An aspartate in a loop of the target, a PIN domain-containing protein from Micrococcales, offers a negative charge right beside a patch of hydrophobic side chains. The binder at this site is an antibody Fv. All structures and binding effects described here are computed predictions, and experiments might show something different.

Target sequence: MALVYFDSAAILSLIVESPRTRLARRLWHGADLIATAHVARVQVPAALAQARRAGLIGEAGLDSSLATWRGVLDASYVLEAGPDLSDRAAGLVLEHDLRSDDAWHLAAAEKLLSGGGIGALWDERLSRAVAELGLRNVH

Starting design: VH: QVQLVQSGSEVKKPGASVTVSCKASGYTFTRNKMHWVRQAPGQGLEWIGWIMAADGATNYGQKFEDRVSMTRETSISTAYMELRSLRSDDTAVYYCLTLVFPDDDRGEYWGQGTLVTVSS VL: DIQMTQSPSTLSASVGDRVTITCRASQTDEDFVAWYQQKPGKAPNILIYKADTLANGVPARFSGGGSGTEFTLTISGLQPDDFATYYCQQYLDSTRTFGQGTKVEIK

This is the structural model for those sequences.
Amino acid sequence: MALVYFDSAAILSLIVESPRTRLARRLWHGADLIATAHVARVQVPAALAQARRAGLIGEAGLDSSLATWRGVLDASYVLEAGPDLSDRAAGLVLEHDLRSDDAWHLAAAEKLLSGGGIGALWDERLSRAVAELGLRNVH
Amino acid sequence: QVQLVQSGSEVKKPGASVTVSCKASGYTFTRNKMHWVRQAPGQGLEWIGWIMAADGATNYGQKFEDRVSMTRETSISTAYMELRSLRSDDTAVYYCLTLVFPDDDRGEYWGQGTLVTVSS
Amino acid sequence: DIQMTQSPSTLSASVGDRVTITCRASQTDEDFVAWYQQKPGKAPNILIYKADTLANGVPARFSGGGSGTEFTLTISGLQPDDFATYYCQQYLDSTRTFGQGTKVEIK
């Protein structure tokens, strides 16, 4: 599969063991191009920090998770915010009652998947909008 | 502008090894897999394998798994493919190729090819 | 690995003809099929990816079709520049395999 778009929830399944880690790894190694949105740069560390504060991972676990995250970033195309993406995300917020961070993922996925590819958009808040836009999503 | 520049042609004897290099420019080398493909004279295309530039993970075609090694040097954006225990039927043009997002639009780019001749 | 069986091996045609090349996958593919054109002494160029999507800069006379296990490349209104060898490729999962090729020759 040439392109796979990962939202932050799917990226977290690569980093911290979850029921979907095996699927996330298959998508990761099967893709020629791996992409996400700029908001993942903050969302992923924020989720890891929260897991540490909640006692779900220790300091060594956080350190190893952040090292894995750095590897994911190095291997990924990160679509940055620009005027066109911002305008589209704003429209999606209004059309689908999304939080701003979720709208950035949806706008980026719509743009990058329009030429073919598969989404790994695993945040539950995106489910209805992903379906309404007709994006190919593997869950 | 994305460019893949391969090392020059090689002449080898049976039983030797060859290493072909592929220097990448015009994109972030660590964001992509580098694929290797060969074509024997008058024959079709044959996929050899890929290397993931970021972490060095590899996947080889079943035919090549015992004889091929792929590596990369990220500091000089260069991928390498070594084929060992060469035979006359390894005579081929060897290509590297990658997919990238130049200017948010996907593209596929091939190296110029490297002729490897295996003869006694 | 998914085997790709391409037919015909050779095809003779005239300028202006419509030609169709077929590729069969040994098992169901999620339409991760590409088509390539190669001229003698040159690296292949991608024409189609994802079964039916034209790559940038490819003329509209090229089209891809099919799904599942059967895929086609069609050239509508063959031009002199289109006499070349064509390959299908599957790129599902972590492997890549090519068809045997179809040489399109001037009649």

Binder residues are marked HC (heavy chain) or LC (light chain), and unmarked residues belong to the target. Numbering is sequential along each chain. The aspartate, D32, begins with a salt bridge to LC R96 and a hydrogen bond to HC H35.

## Trial 1: HC 32 and 101

The mutations are HC N32->G, at a residue that grazes D32 and L33, and HC F101->M, at a CDR-H3 ring resting against L3, L33, Y77 and L112. The pair scores above the start and becomes the working design. Methionine keeps the ring's partners, while glycine only brushes D32. A flexible side chain may fit this hydrophobic patch better, though either mutation could be responsible.

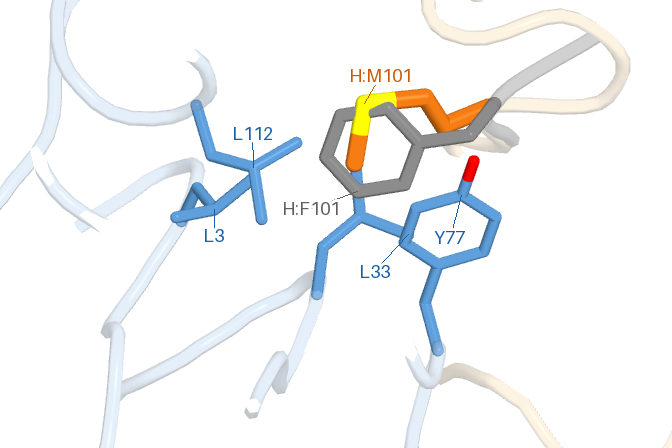
HC F101->M beside L3, L33, Y77 and L112, with the old side chain gray, the new one orange and target residues blue. Dashes in these pictures mark polar contacts in a single prediction; the description keeps to bonds found in a majority of the models.

## Trial 2: HC 33 and 106, LC 91

This trial combines HC K33->N, HC R106->G and LC Y91->R. The lysine hydrogen-bonds to the backbone of H29 and A31, the arginine to that of L112, G115 and G116, and the tyrosine lies against M1 and A2. The variant ranks far worse. HC N33 holds only A31, HC G106 has no stable contact, and LC R91 keeps just a backbone bond to M1. Lost reach and packing probably add up.

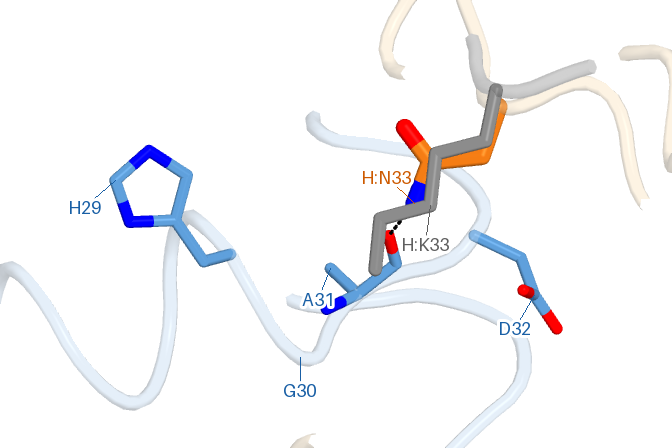
HC K33->N beside H29, G30, A31 and D32.

## Trial 3: HC 31 and 106

HC R31->L and HC R106->F replace arginines that bond to target backbone, the former at S76 and the latter at L112, G115 and G116. Together they are expected to hurt. Leucine lies against A75, S76 and Y77, and phenylalanine against A2 and L33. Neither side chain can donate a hydrogen bond, and packing apparently fails to compensate.

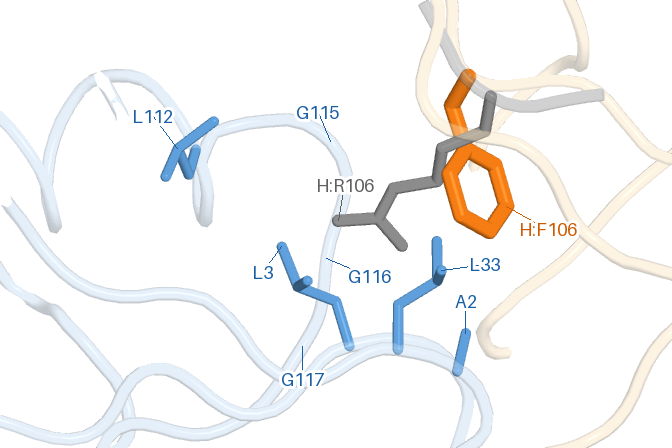
HC R106->F with A2, L3, L33, L112, G115 and G116.

## Trial 4: HC 99 and 101, LC 30

HC L99->Y changes a contact with A2, D32 and L33, HC M101->T changes the residue on the hydrophobic patch, and LC E30->Q replaces the salt-bridge partner of R136. The result scores below the working design. Tyrosine trades A2 for M1, threonine reaches only Y77, and glutamine lets go of R136. Thinner hydrophobic coverage and the missing charge pair are both plausible causes.

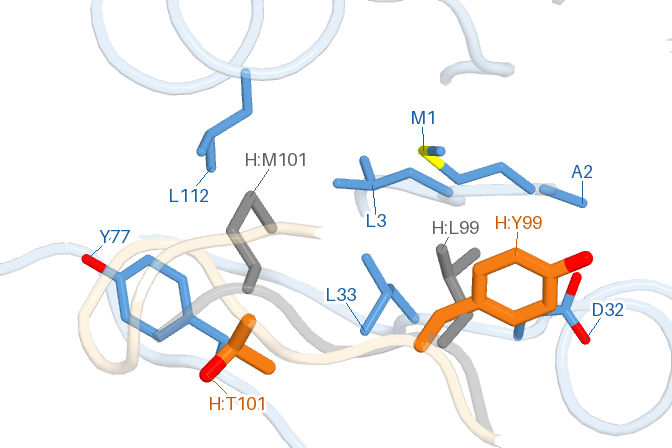
HC L99->Y and HC M101->T among M1, A2, L3, D32, L33, Y77 and L112.

## Trial 5: HC 104, LC 49 and 96

HC D104->S and LC Y49->I alter light contacts, with Y77 and K111 and with G115 respectively, while LC R96->Y replaces the salt bridge to D32. The ranking is about level, and the working design stays. Serine has no stable contact and isoleucine still skims G115. The new tyrosine hydrogen-bonds to D32, which may stand in for the charge pair.

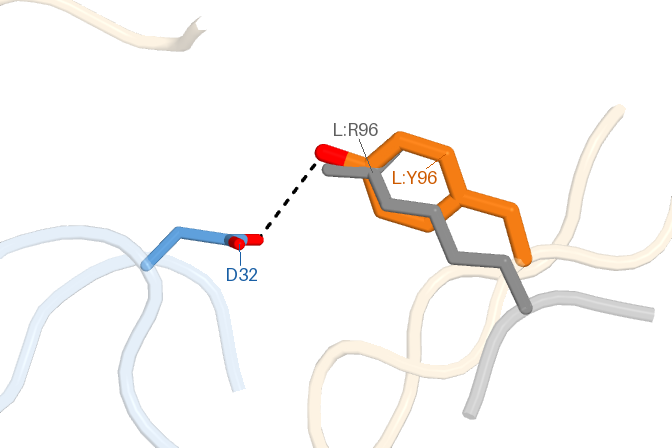
LC R96->Y next to D32.

## Trial 6: HC 54 and 106

HC A54->R enlarges a residue touching A75, and HC R106->W replaces the arginine bonded to the L112, G115 and G116 backbone. This ranks worse. HC R54 still meets A75, but tryptophan merely brushes L33, and HC T30 and HC R31 lose their backbone bonds to D74 and S76. The added bulk may disturb polar contacts beyond the mutated positions.

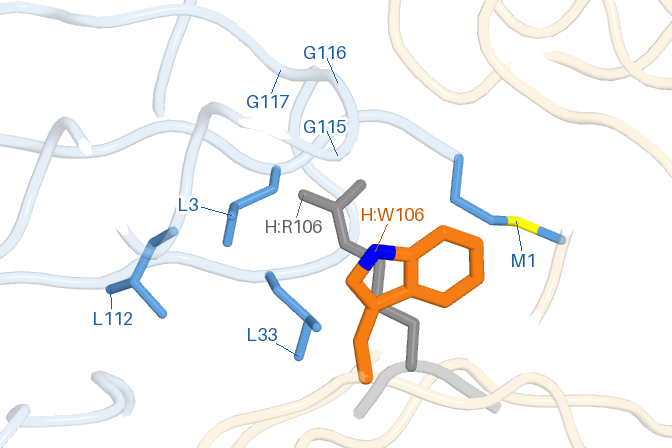
HC R106->W with L3, L33, L112, G115 and G116.

## Trial 7: HC 52, 57 and 105

In CDR-H2, HC M52->R changes a residue lying on W28, and HC A57->D one that grazes H29. HC D105->R alters a CDR-H3 residue with no stable contact. The combination ranks better, and all three mutations enter the working design.

HC R52 stays against W28 and adds hydrogen bonds to the W28 and A31 backbone, while HC D57 bonds to H29. HC R105 finds no partner. Elsewhere, LC S94 gains a backbone bond to G30, although HC M101 loses L112 and HC R106 its bond to G115. The new polar network probably explains the gain, but no mutation is tested alone.

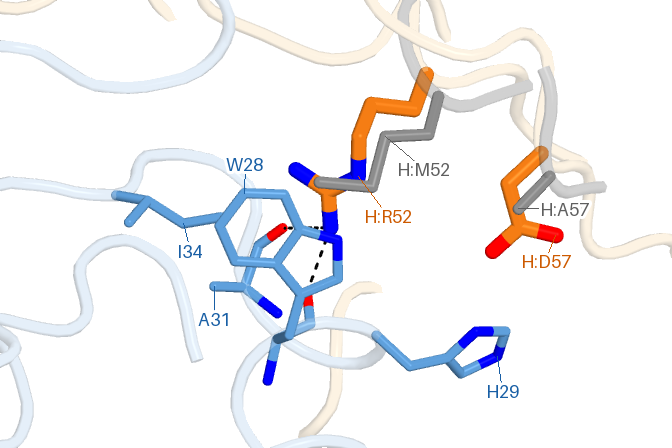
HC M52->R and HC A57->D beside W28, H29, A31 and I34.

## Trial 8: HC 31 and 99, LC 31

HC R31->N changes the contact with S76, HC L99->N the packing against A2, D32 and L33, and LC D31->V a residue without a steady partner. These are expected to hurt. HC N31 bonds to the D74 and S76 backbone, valine stays unengaged, and HC N99 touches only M1. Giving up the leucine's packing is a likely cost, as is the loss of HC R52's bond to A31.

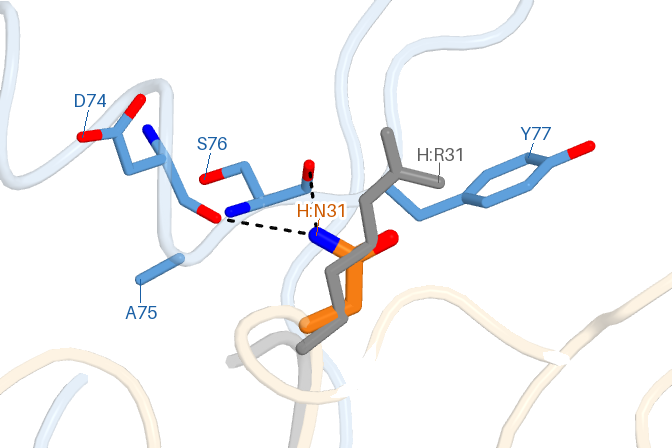
HC R31->N beside D74, A75, S76 and Y77.

## Trial 9: HC 52, LC 92

HC R52->K replaces the arginine bridging the W28 and A31 backbone, and LC L92->M a residue skimming M1. The pair scores below the working design. Methionine also skims M1, while lysine holds W28 but misses A31, and LC S94 loses G30. Charge alone seems insufficient: arginine's broad guanidinium group can span acceptors that lysine's amine may not.

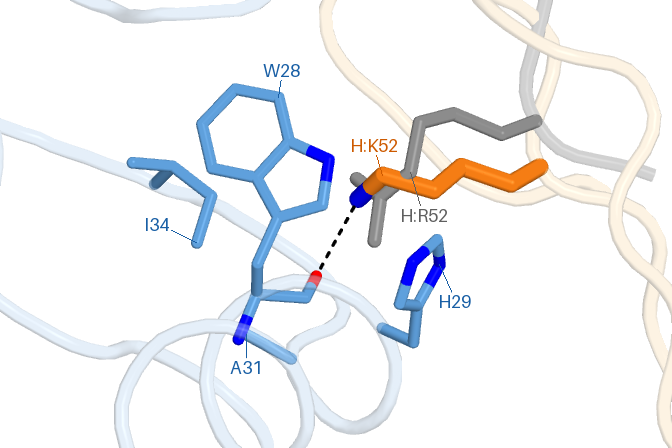
HC R52->K with W28, H29, A31 and I34.

## Trial 10: HC 52 and 57, LC 94

HC R52->K now comes with HC D57->A and LC S94->A. The old residues bond to W28 and A31, to H29, and to G30 and D32, respectively. The variant falls far below the working design. Lysine keeps only the W28 bond, and neither alanine forms a hydrogen bond to the target. The steeper drop than in trial 9 suggests that HC D57, LC S94 or both contribute.

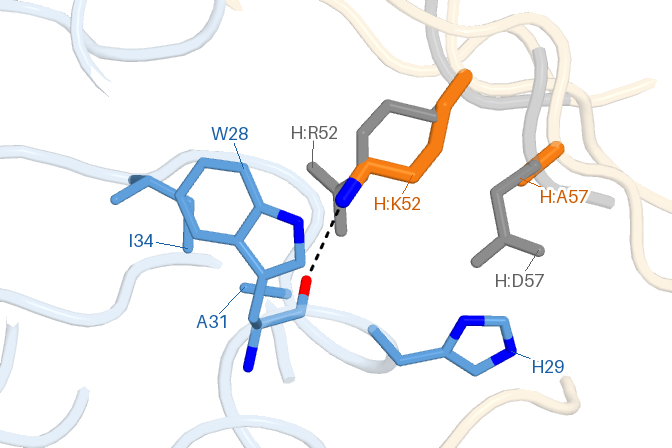
HC R52->K and HC D57->A near W28, H29, A31 and I34.

## Trial 11: HC 31, LC 94

HC R31->Y replaces the arginine bonded to the S76 backbone, and LC S94->D the serine bonded to G30 and D32. The design ranks worse. Tyrosine lies along D74, S76 and Y77 without a hydrogen bond, and aspartate bonds to H29 instead. The lost bonds may matter, as may placing a negative charge near D32.

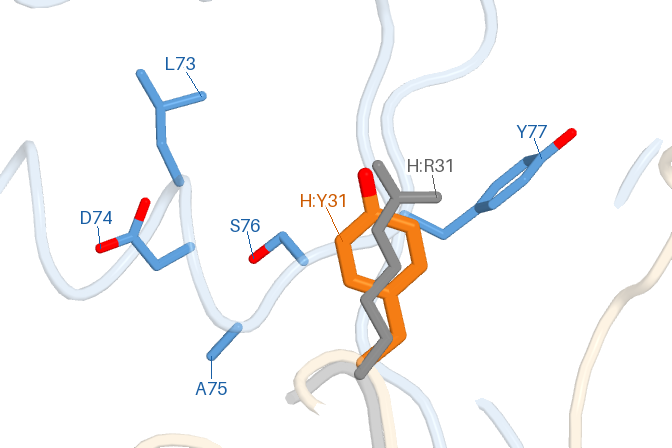
HC R31->Y along the target stretch from L73 to Y77.

## Trial 12: HC 31 and 52

HC R31->N and HC R52->Y exchange the arginines that bond to backbone at S76 and at W28 and A31. The pair is expected to hurt. The binder shifts, leaving asparagine with only glancing contacts and tyrosine against W28 and A75 without hydrogen bonds. LC E30 also loses its salt bridge to R136. One or both arginines may help set the binder's orientation.

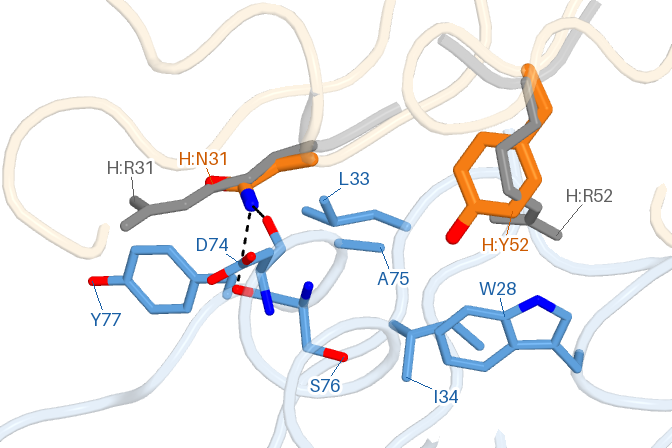
HC R31->N and HC R52->Y with W28, L33, I34 and D74 through Y77.

## Trial 13: HC 52, 101 and 104

HC R52->Y, at the W28 and A31 contact, is joined by HC M101->F and HC D104->I. The methionine covers L3, L33 and Y77, and the aspartate grazes K111, S114 and G115. This ranks far worse. In a shifted pose, tyrosine meets A75, isoleucine meets L3, and phenylalanine hardly reaches L33. Because phenylalanine covers the patch in the starting design, its poor contact here probably reflects the shift.

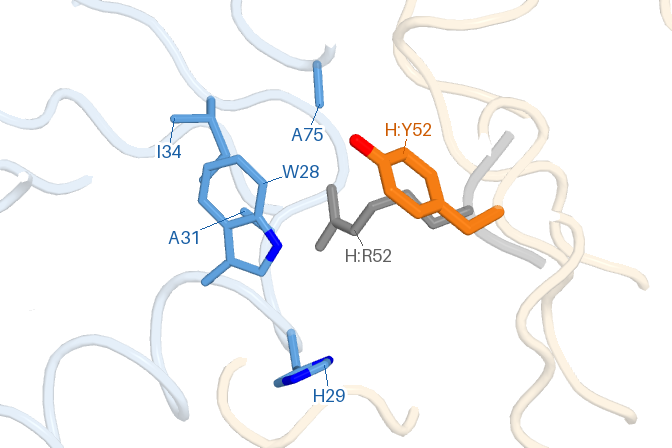
HC R52->Y among W28, H29, A31, I34 and A75.

## Trial 14: LC 49 and 94

LC Y49->H changes a faint contact with G115, and LC S94->R the serine bonded to G30 and D32. The outcome is essentially a tie, so neither is kept. Histidine remains marginal, while arginine lies against H29 and bonds to it. New backbone bonds, from HC G32 to A75 and HC K33 to D32, may offset the loss of the serine's bonds and of HC R52's bond to A31.

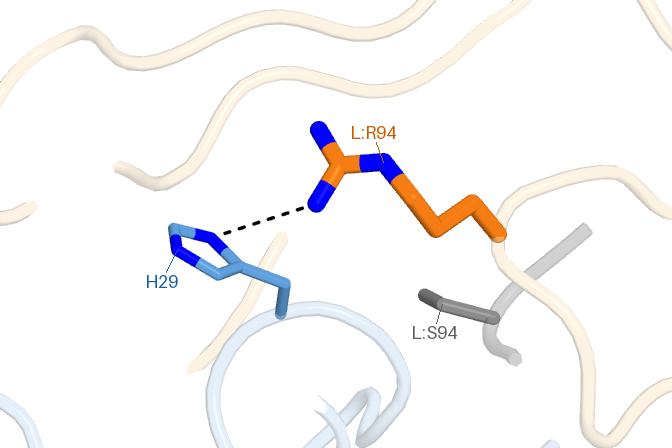
LC S94->R beside H29, with the old binder superimposed on the new pose.

## Trial 15: HC 52 and 101

HC R52->K alters the bridge between W28 and A31, and HC M101->Y the residue covering L3, L33 and Y77. The pair scores far below the working design. Lysine again misses A31, and LC S94 loses G30 and D32. Tyrosine leaves Y77 for L112, bonding to its backbone. Comparison with trial 9 suggests that the rigid ring adds a cost despite this bond.

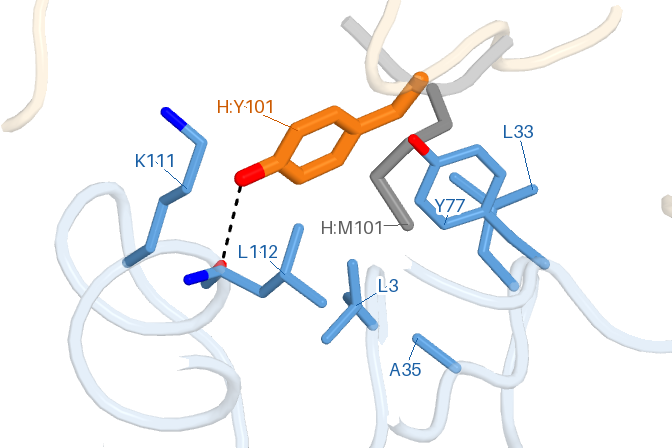
HC M101->Y among L3, L33, A35, Y77, K111 and L112.

## Trial 16: HC 33, LC 92 and 94

The mutations are HC K33->R, LC L92->Y and LC S94->D. The lysine bonds to the H29 and A31 backbone, the leucine skims M1, and the serine bonds to G30 and D32. The set ranks worse. Yet arginine adds a G30 bond and a D32 salt bridge, and tyrosine a backbone bond to M1, so the contacts do not readily explain the result. LC D94, bonded to H29 as in trial 11, is one suspect.

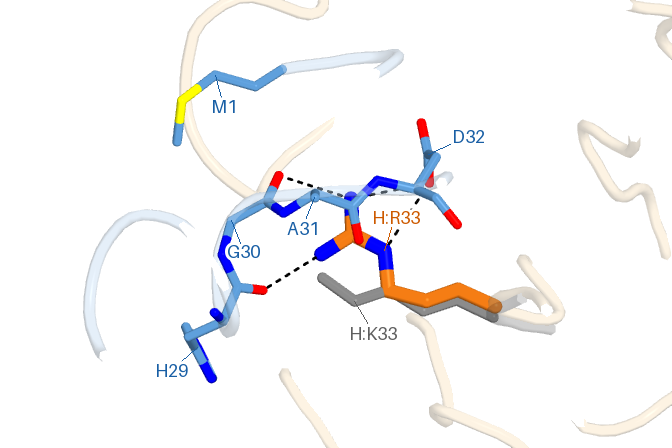
HC K33->R with M1, H29, G30, A31 and D32.

## Trial 17: HC 58 and 104, LC 92

HC T58->H, HC D104->N and LC L92->V all alter glancing contacts: threonine with H29, aspartate with K111, S114 and G115, and leucine with M1. The ranking hardly moves, and the working design stands. Asparagine bonds to Y77 and HC M101 regains L112, while histidine and valine remain peripheral. These edge positions appear to tolerate some change.

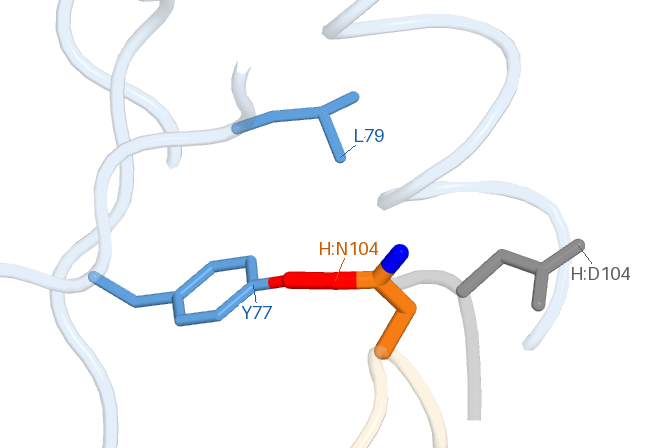
HC D104->N near Y77 and L79, with the old binder superimposed on the new pose.

## What the predictions favor

The best design comes from trial 7 and ranks far better than the start, with a confidently predicted interface. It carries HC N32->G, HC M52->R, HC A57->D, HC F101->M and HC D105->R.

Final design: VH: QVQLVQSGSEVKKPGASVTVSCKASGYTFTRGKMHWVRQAPGQGLEWIGWIRAADGDTNYGQKFEDRVSMTRETSISTAYMELRSLRSDDTAVYYCLTLVMPDDRRGEYWGQGTLVTVSS VL: DIQMTQSPSTLSASVGDRVTITCRASQTDEDFVAWYQQKPGKAPNILIYKADTLANGVPARFSGGGSGTEFTLTISGLQPDDFATYYCQQYLDSTRTFGQGTKVEIK

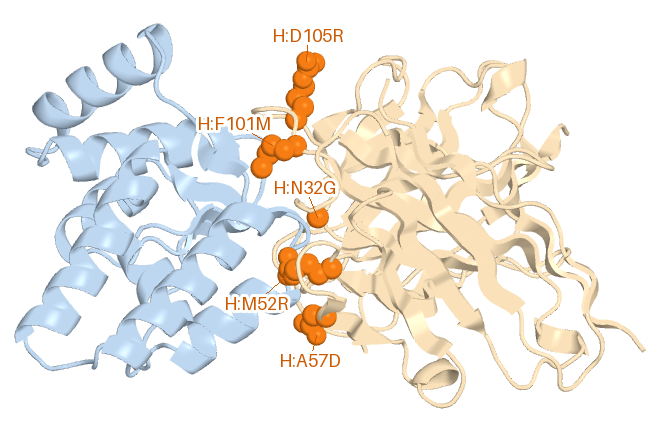
The whole final complex, with the target pale blue, the binder pale orange and side chains that differ from the start as orange spheres.

The predictions favor a polar network along W28 to D32. HC R52 and HC K33 donate hydrogen bonds to its backbone, HC D57 engages H29, and HC H35, LC S94 and LC R96 surround D32. Next door, the patch around L3 and L33 appears to suit nonaromatic hydrophobic side chains, HC L99 and HC M101. On the flanks, HC T30 and HC R31 hold the D74 and S76 backbone, and the acidic LC E30 pairs with R136.

Since the mutations come in groups, the cautions are inferences. The predictions disfavor lysine or tyrosine at HC 52, rings or small polar residues at HC 99 and 101, aspartate at LC 94, and replacing HC R31. Every variant lacking HC R106 also ranks lower, although that arginine is not among the final design's steady contacts. LC 49 and HC 58 look more forgiving. Above all, the predictions argue against trading hydrogen bonds to this target's backbone for hydrophobic bulk.